# Shaping a minibinder for an MD-2-related lipid-recognition protein

How can a small helical protein hold on to a surface built largely from loops? This site, on an MD-2-related lipid-recognition domain-containing protein from Drosophilinae, mixes oily side chains with exposed backbone and charged groups. A binder has to cover the nonpolar parts without stranding polar atoms away from water.

The structures and binding effects described here come from a structure prediction model, so they are plausible estimates and not measurements.

Target sequence: MWLQLGLWMLLLEAAHARLLKFTNVKCLELPTNAGFCRYDYCRLKVVRRNQVELSLKVTLLELPITNLTTRLQCFQRSDGYRPFLYNILFDFCKLMGARKYQLSFERFVFDTIRQHSNFNHTCPWTENYMMVDKFALDINKINMPVPPGVYRLDFTFYAYGIARSLTQVYFEKID

Starting binder: MSERARLMGALFLYLAENALQNYPDEEFQEVPDDVKEKAKGYPPEVAERALRKVEEAERERARR

This is the structural model for those sequences.
Amino acid sequence: MWLQLGLWMLLLEAAHARLLKFTNVKCLELPTNAGFCRYDYCRLKVVRRNQVELSLKVTLLELPITNLTTRLQCFQRSDGYRPFLYNILFDFCKLMGARKYQLSFERFVFDTIRQHSNFNHTCPWTENYMMVDKFALDINKINMPVPPGVYRLDFTFYAYGIARSLTQVYFEKID
Amino acid sequence: MSERARLMGALFLYLAENALQNYPDEEFQEVPDDVKEKAKGYPPEVAERALRKVEEAERERARR
């Protein structure tokens, strides 16, 4: 009787555990990159149960950069990955240089990675890299009202109107 | 109402509440008219609450 109650309480606690974690990452130099940039590394690291850290670094070979556009597209996994809610094309330089808070999904995304990145200034971009280091998702900070499931965010970077790179970030939400 | 419309409304409210909580001293850009119109298309209680929060924040900042 006592062991059954203890086991039931443990199972109940496990059933209520919410989480948000990375499950995969793919970093692709696009065919039109033309030597503009390259990925130095792109990886996930499991640091403990249900905590996965994203680290990636892009070397930028043509500087300074004054023209950067990003497409941020969300997908939900069902029978394959299908477009889900967001497909946003925005000026990265303007986003990073905005003096007033922009109430937008793209601003939210970059706010959540800012402290683990060198995304702390605007254009002209004079550093020869862009980097995210040891960034882990935290359900207590990022609890967007979307269904539980598996998702993908695509970040396509365009410099001077030309598609240069595609970063695909996969994550899972468990309620 | 479509599931997409419901989710976009809930997300707009979430983004507004998150911004107000984490950036209480930041001036907000004016919410685009098309975003405000989409929020009005959500369930009235959700859209009204989100818009009131944004408008209250704008009024508070205007007093400085």
């Amino acid at each position: 009787m006592w062991l059954q109650l203890g086991l039931w309480m443990l199972l109940l606690e496990a059933a209520h555990a919410r989480l948000l974690k990375f499950t995969n990452v793919k970093c692709l130099e696009l065919p039109t990159n033309a030597g503009f940039c390259r990925y130095d590394y792109c990886r996930l690291k499991v640091v403990r149960r249900n905590q996965v850290e994203l680290s990636l670094k892009v070397t930028l070979l043509e500087l300074p950069i004054t023209n950067l556009t990003t497409r941020l597209q969300c997908f939900q996994r069902s029978d394959g990955y299908r477009p889900f809610l967001y497909n946003i094309l925005f000026d990265f330089c303007k986003l990073m240089g905005a003096r007033k808070y922009q109430l937008s999904f793209e601003r939210f995304v970059f706010d959540t990675i800012r402290q683990h990145s060198n995304f702390n200034h605007t254009c002209p971009w004079t550093e020869n890299y862009m980097m995210v280091d040891k960034f882990a998702l935290d359900i207590n900070k990022i609890n967007m009202p979307v269904p539980p499931g598996v998702y993908r965010l695509d970040f396509t970077f365009y410099a001077y109107g030309i598609a240069r790179s595609l970063t695909q970030v996969y994550f899972e939400k468990i309620d | 109402m479509s599931e997409r419309a419901r989710l976009m409304g809930a997300l707009f409210l979430y983004l507004a509440e998150n911004a107000l909580q984490n950036y209480p001293d930041e001036e907000f850009q004016e919410v685009p008219d098309d975003v405000k119109e989409k929020a009005k298309g959500y369930p009235p209680e959700v859209a009204e609450r989100a818009l009131r929060k944004v408008e209250e924040a704008e009024r508070e900042r205007a007093r400085r």

At the start, the binder's helix 1 lies across target residues including L85, Y86, L103, F108 and P145. The following loop and the beginning of helix 2 gather around target Y101. Each design is made from and compared with the template, meaning the best design so far.

## Helix 2 and the end of helix 1

What does E30D, a shorter acid in the binder's helix 2, do to the starting design? It is predicted to bind far worse. E30 has no lasting contact with the target, and with D30 the binder cannot be placed reliably. Aspartate favors helices less than glutamate does, which may matter, but the contacts do not explain the drop. The starting design remains the template.

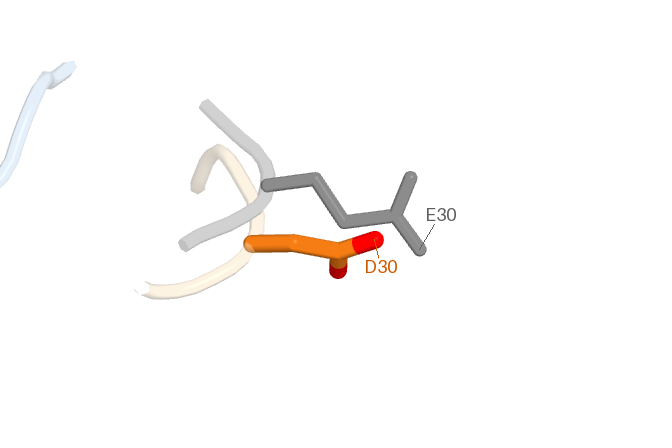
E30D, with no target residue near enough to draw; in the close-ups, old side chains are gray, new ones orange and target residues blue. Only one of the repeated predictions is pictured each time, with dashes for its possible hydrogen bonds; the description keeps to bonds found in a majority of the models.

How does N18S, late in the binder's helix 1, compare? Computed binding is about the same. N18 rests against target F108, whereas the smaller serine only grazes that ring. This suggests that the asparagine's contact contributes little, and the substitution is not carried forward.

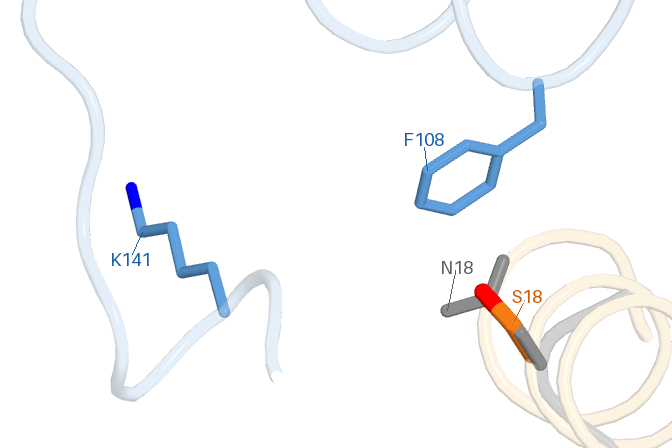
N18S beside target F108 and K141.

What if the same position takes a ring, N18F, together with F28L in helix 2? This design is expected to be a much weaker binder. In the template, binder N18 meets target F108 and binder F28 meets target Y101, but the variant has no dependable binding position. The new ring may crowd its surroundings, or leucine may be a poor replacement for an aromatic partner to Y101. This design cannot separate the two.

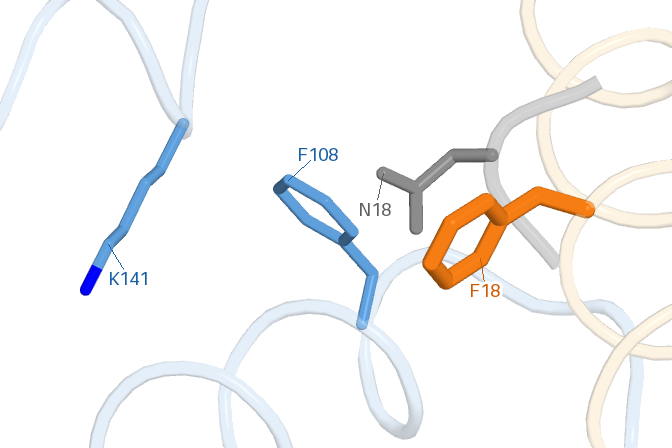
N18F near target F108 and K141, with the variant laid onto the template's pose.

And if F28L is paired with its neighbor E27G instead? Computed binding goes down. Binder E27 lies against target K100 and shares a backbone hydrogen bond with target Y101, which binder F28 also touches. Neither G27 nor L28 stays in contact. Binder Q29 also loses its packing with K100 and its backbone bond to Y101, and binder Y23 stops resting on target D111.

Glycine can make the same backbone bonds as glutamate, but its flexibility may loosen the segment that presents them. The missing ring may contribute too.

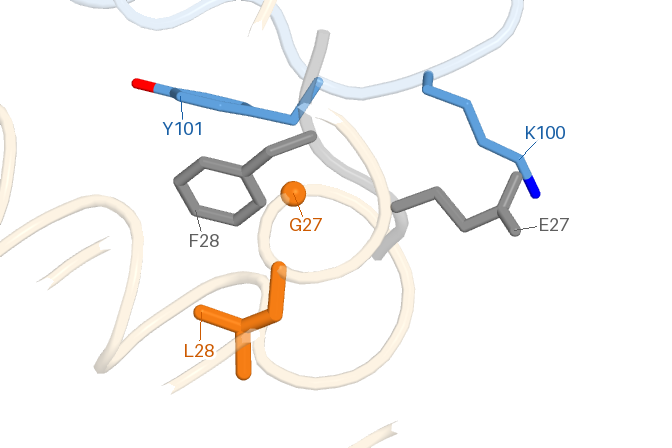
E27G and F28L with target K100 and Y101.

What follows from E26S, which puts a small polar residue early in helix 2? It is expected to hurt a great deal. Binder E26 only brushes target R99 and Y101. With serine, the binder sits differently, so that S26 touches target I88 and hydrogen-bonds to target E106 and the backbone of F105. These contacts belong to another arrangement and cannot be read as additions to the old interface.

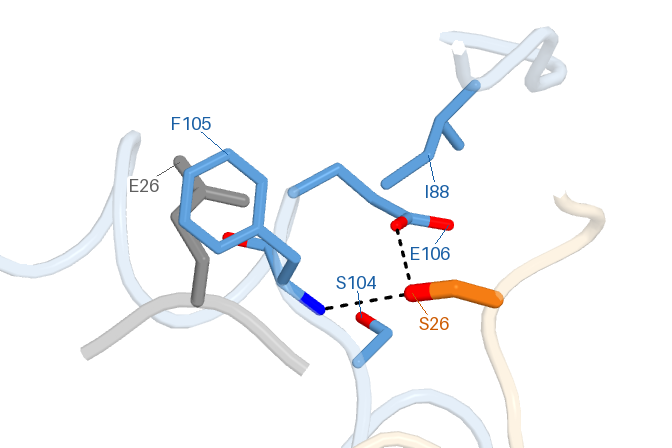
E26S with target I88, S104, F105 and E106, the old binder being laid onto the new pose.

## The connecting loop and the face of helix 1

How does the binder respond to Y23E, in the loop after helix 1? Predicted binding falls sharply. Y23 lies against target Y101 and D111 and hydrogen-bonds to the latter, while the E23 variant finds no well-defined placement. A likely reason is that glutamate removes both the ring and the hydroxyl donor, and brings a negative charge toward the acidic D111.

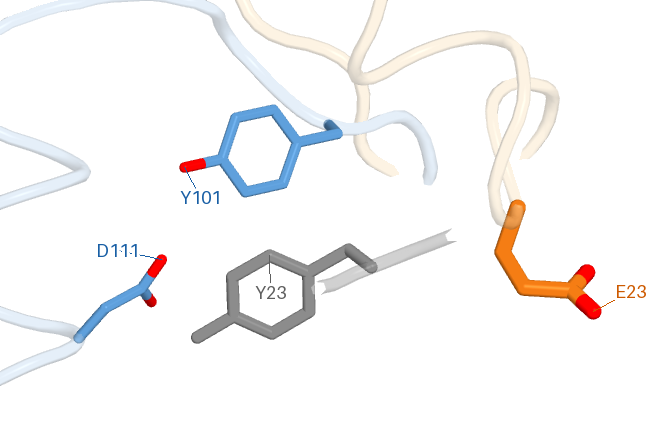
Y23E near target Y101 and D111, with the variant laid onto the template's pose.

What happens with Y14I in helix 1 and F28Y in helix 2? The design is predicted to bind much worse. Binder Y14 fits among target F108, N143, M144 and P145, with hydrogen bonds to the backbone of target K141 and N143. Binder F28 leans on target Y101.

After the substitutions, no convincing complex emerges. Isoleucine has neither the reach nor the hydroxyl of tyrosine, making Y14I a plausible cause, although F28Y cannot be cleared.

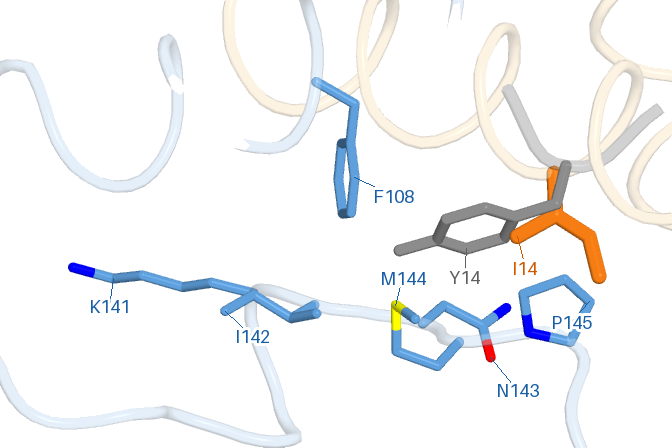
Y14I among target F108, K141, I142, N143, M144 and P145.

What about F12L and A16P, both within helix 1? Together they are expected to hurt badly. Binder F12 and A16 both touch target L103, and the variant's position on the target is uncertain. Proline lacks the backbone NH that a helix uses for hydrogen bonding, so it may distort the main binding helix. Losing the ring at position 12 could add to the cost. The template is still the starting design.

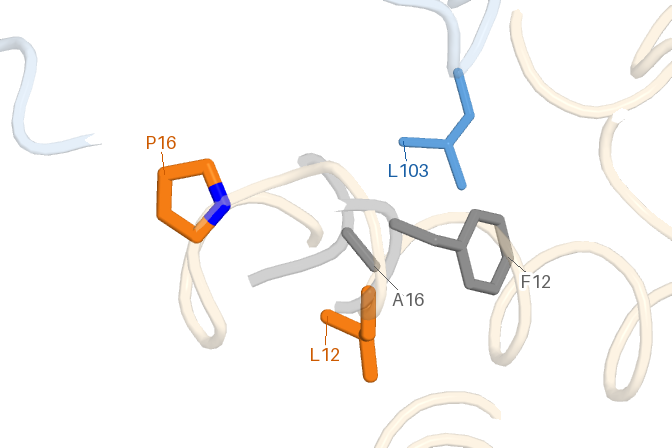
F12L and A16P near target L103, with the variant laid onto the template's pose.

What do L11M and L15F, a turn apart on helix 1, bring? This design is expected to be a much stronger binder, and it becomes the template. Binder L15 touches target F105 and F108, and F15 keeps both while extending to target L103 and S104. Binder M11 retains the leucine's contacts with target Y86, M144 and P145 but gives up L85 and V146.

The broad ring probably fills this nonpolar patch more completely, while flexible methionine may adapt beside it, though neither is tested alone. Binder A16 lets go of target L103, and binder Y23 loses both its packing and its hydrogen bond with target D111, so those contacts appear dispensable here.

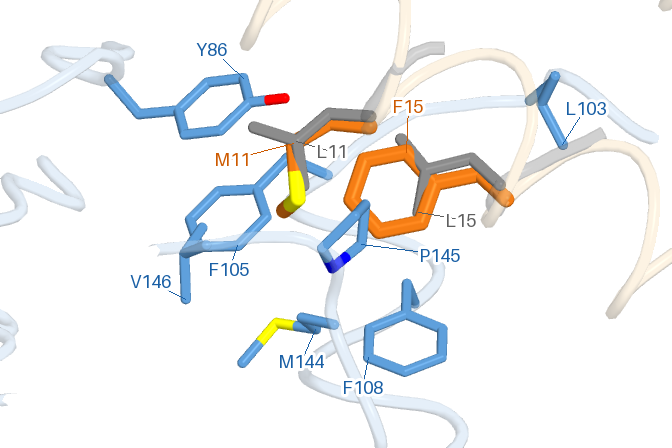
L11M and L15F with target Y86, L103, F105, F108, M144, P145 and V146.

## The charged side chains of helix 2

How does E30D fare on the template that carries M11 and F15? Computed binding goes up, and the substitution is carried forward. Binder E30 now just reaches target R99, whereas D30 settles against it and forms a salt bridge. The charge is unchanged, so the shorter side chain presumably positions it more suitably.

The same substitution is predicted to be very harmful in the starting design, where position 30 has no steady partner. Its value evidently depends on the rest of the interface.

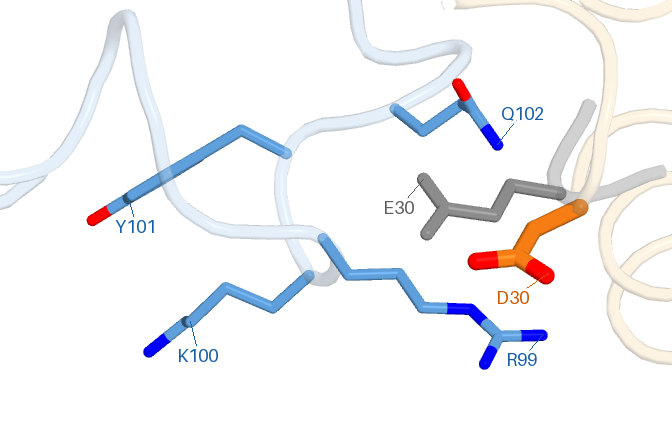
E30D with target R99, K100, Y101 and Q102.

What comes of removing two charges from helix 2 with E27Q and K36L? The design is predicted to bind far worse. Binder E27 only skims target Q102 and R114 in this template, while Q27 makes a backbone hydrogen bond with target Y101. Position 36 has no steady target contact as either lysine or leucine.

Elsewhere, binder M11, F15 and Y23 pick up target V146, Y86 and Y101, respectively. However, binder F15, V35 and K38 all come away from target L103. Uncovering that leucine may outweigh the gains, though it is unclear which substitution causes the shift.

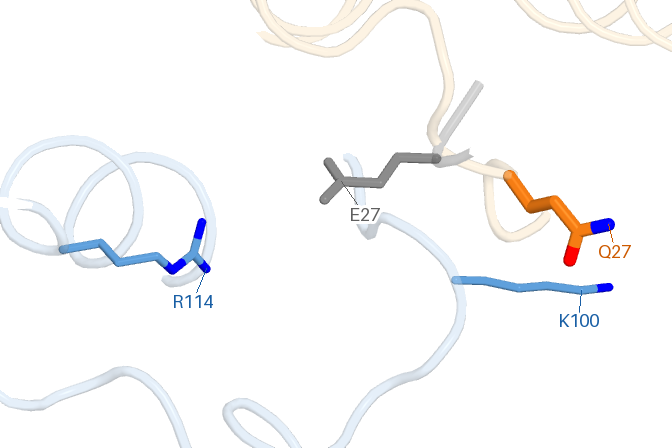
E27Q with target K100 and R114.

## Around target F108 and L103, and out to helix 3

What is the effect of Y14F with Q21K, both in helix 1? The pair is expected to hurt. Binder F14 keeps the tyrosine's packing with target F108, N143, M144 and P145 and adds I142, but it cannot hydrogen-bond to the N143 backbone. Neither Q21 nor K21 holds on to the target, while binder Y23 gains contact with target Y101. The missing hydroxyl is the most visible explanation, although the added charge could also matter.

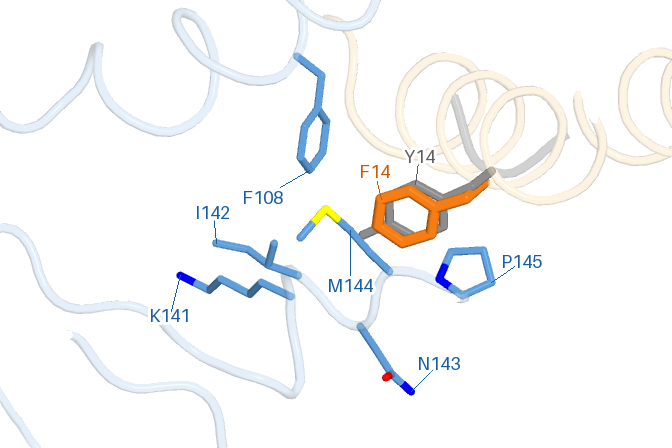
Y14F, from the design with Q21K, among target F108, K141, I142, N143, M144 and P145.

How does Y14F do alongside E26D in helix 2? This too is expected to be a weaker binder than the template. The ring keeps the tyrosine's neighbors and again lacks the bond to target N143. Binder position 26 has no lasting contact with either acid in place, and binder L7 slips off target P147. Since both Y14F designs share the lost bond and the predicted decline, the hydroxyl probably matters, though neither isolates it.

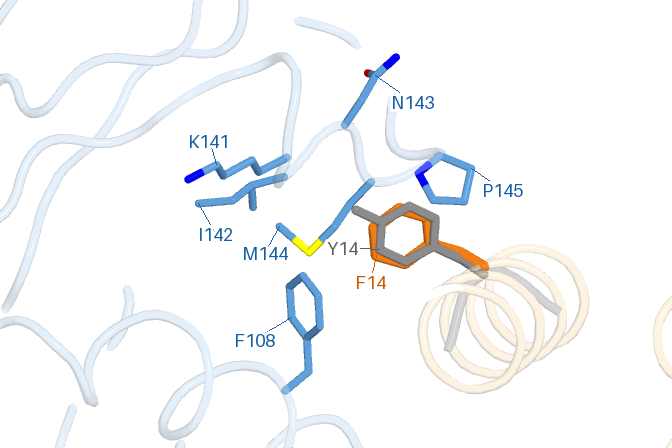
Y14F, from the design with E26D, beside target F108 and the stretch from K141 to P145.

What does N18F do on its own? Computed binding goes down steeply. Binder N18 hardly meets target F108 in this template, while F18 presses against both F108 and T112. Binder M11, F15 and A16 gain target V146, Y86 and L103, respectively, but binder F15 and V35 lose L103, and binder L7 loses P147.

The bulky ring seems to make its own contacts at the expense of the fit elsewhere. That agrees with the earlier designs, in which serine is tolerated here and the pair containing phenylalanine is not.

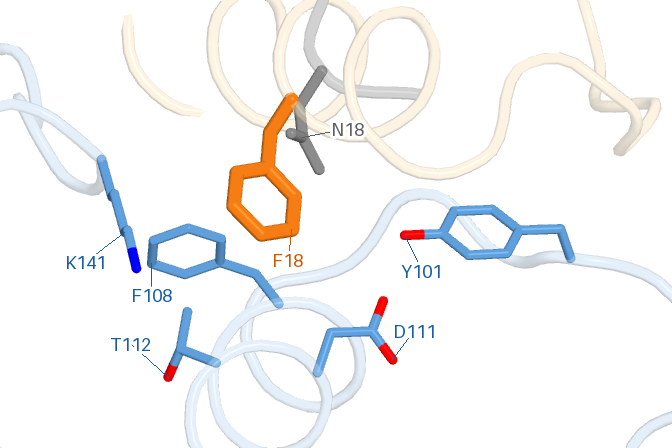
N18F with target Y101, F108, D111, T112 and K141.

What about A19M, a longer side chain at the next position of helix 1? It is predicted to bind worse. Binder A19 makes only glancing contact with target L103, whereas M19 lies against both Q102 and L103. The contacts do not explain the decline, although confining a flexible side chain may cost more than the added packing returns.

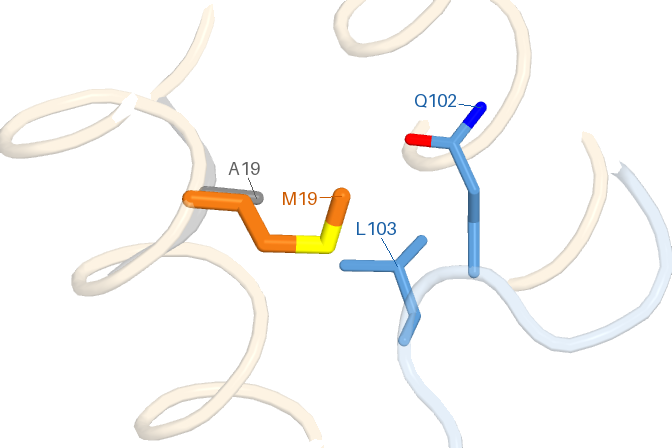
A19M beside target Q102 and L103.

How does E48A, in the binder's helix 3, affect the complex? It is expected to hurt greatly, and the template stays as it is. Neither E48 nor A48 has a steady target contact, yet binder K38 loses its packing with target L103. The glutamate might help organize the binder's own helices, but the interface contacts alone do not account for so large an effect.

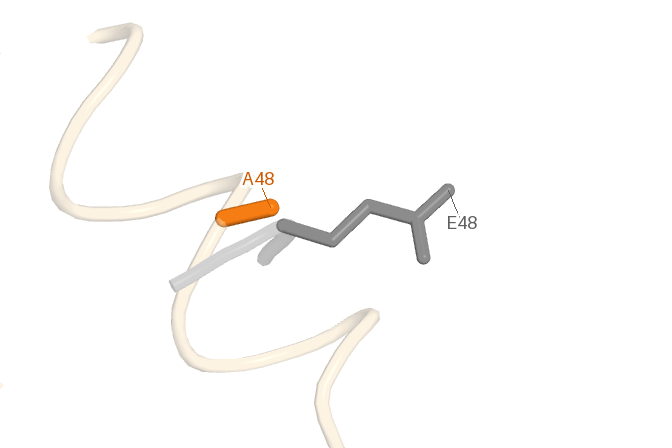
E48A, with no target residue close enough to be shown.

## The whole interface

The best design carries L11M, L15F and E30D. It is predicted to bind far better than the starting design, and its interface is modelled with confidence.

Final binder: MSERARLMGAMFLYFAENALQNYPDEEFQDVPDDVKEKAKGYPPEVAERALRKVEEAERERARR

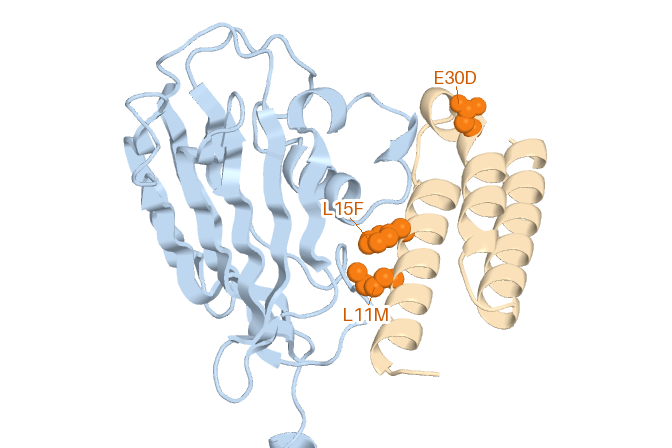
The final complex, with the target pale blue, the binder pale orange and the side chains from L11M, L15F and E30D as orange spheres.

The predictions favor a continuous nonpolar face on helix 1. Binder L7, M8 and A10 together cover target F84, L85, Y86, P145 and P147, while binder R4 hydrogen-bonds to the L85 backbone. A flexible methionine at position 11 and an aromatic ring at 15 are favored as a pair, spanning target Y86, M144 and P145 and the patch formed by L103, F105 and F108. Position 14 appears best served by tyrosine, which offers both a ring and a hydroxyl for the target's N143 backbone.

On helix 2, the favored arrangement has binder D30 and D34 forming salt bridges with target R99, with D30 expected to help only on the template containing M11 and F15. Binder V35 and K38 cover target L103, and K38 also hydrogen-bonds to the backbone of target K100 and Q102.

The predictions argue against bulky residues at binder positions 18 and 19, and against Y23E and E26S, at least in the starting design. Designs that put proline at 16 or glycine at 27 also lose ground, each with a second substitution present. Even residues without target contacts, such as binder E48, deserve caution, and new contacts are not favored when they come with a loss of the packing by binder F15 and V35 around target L103.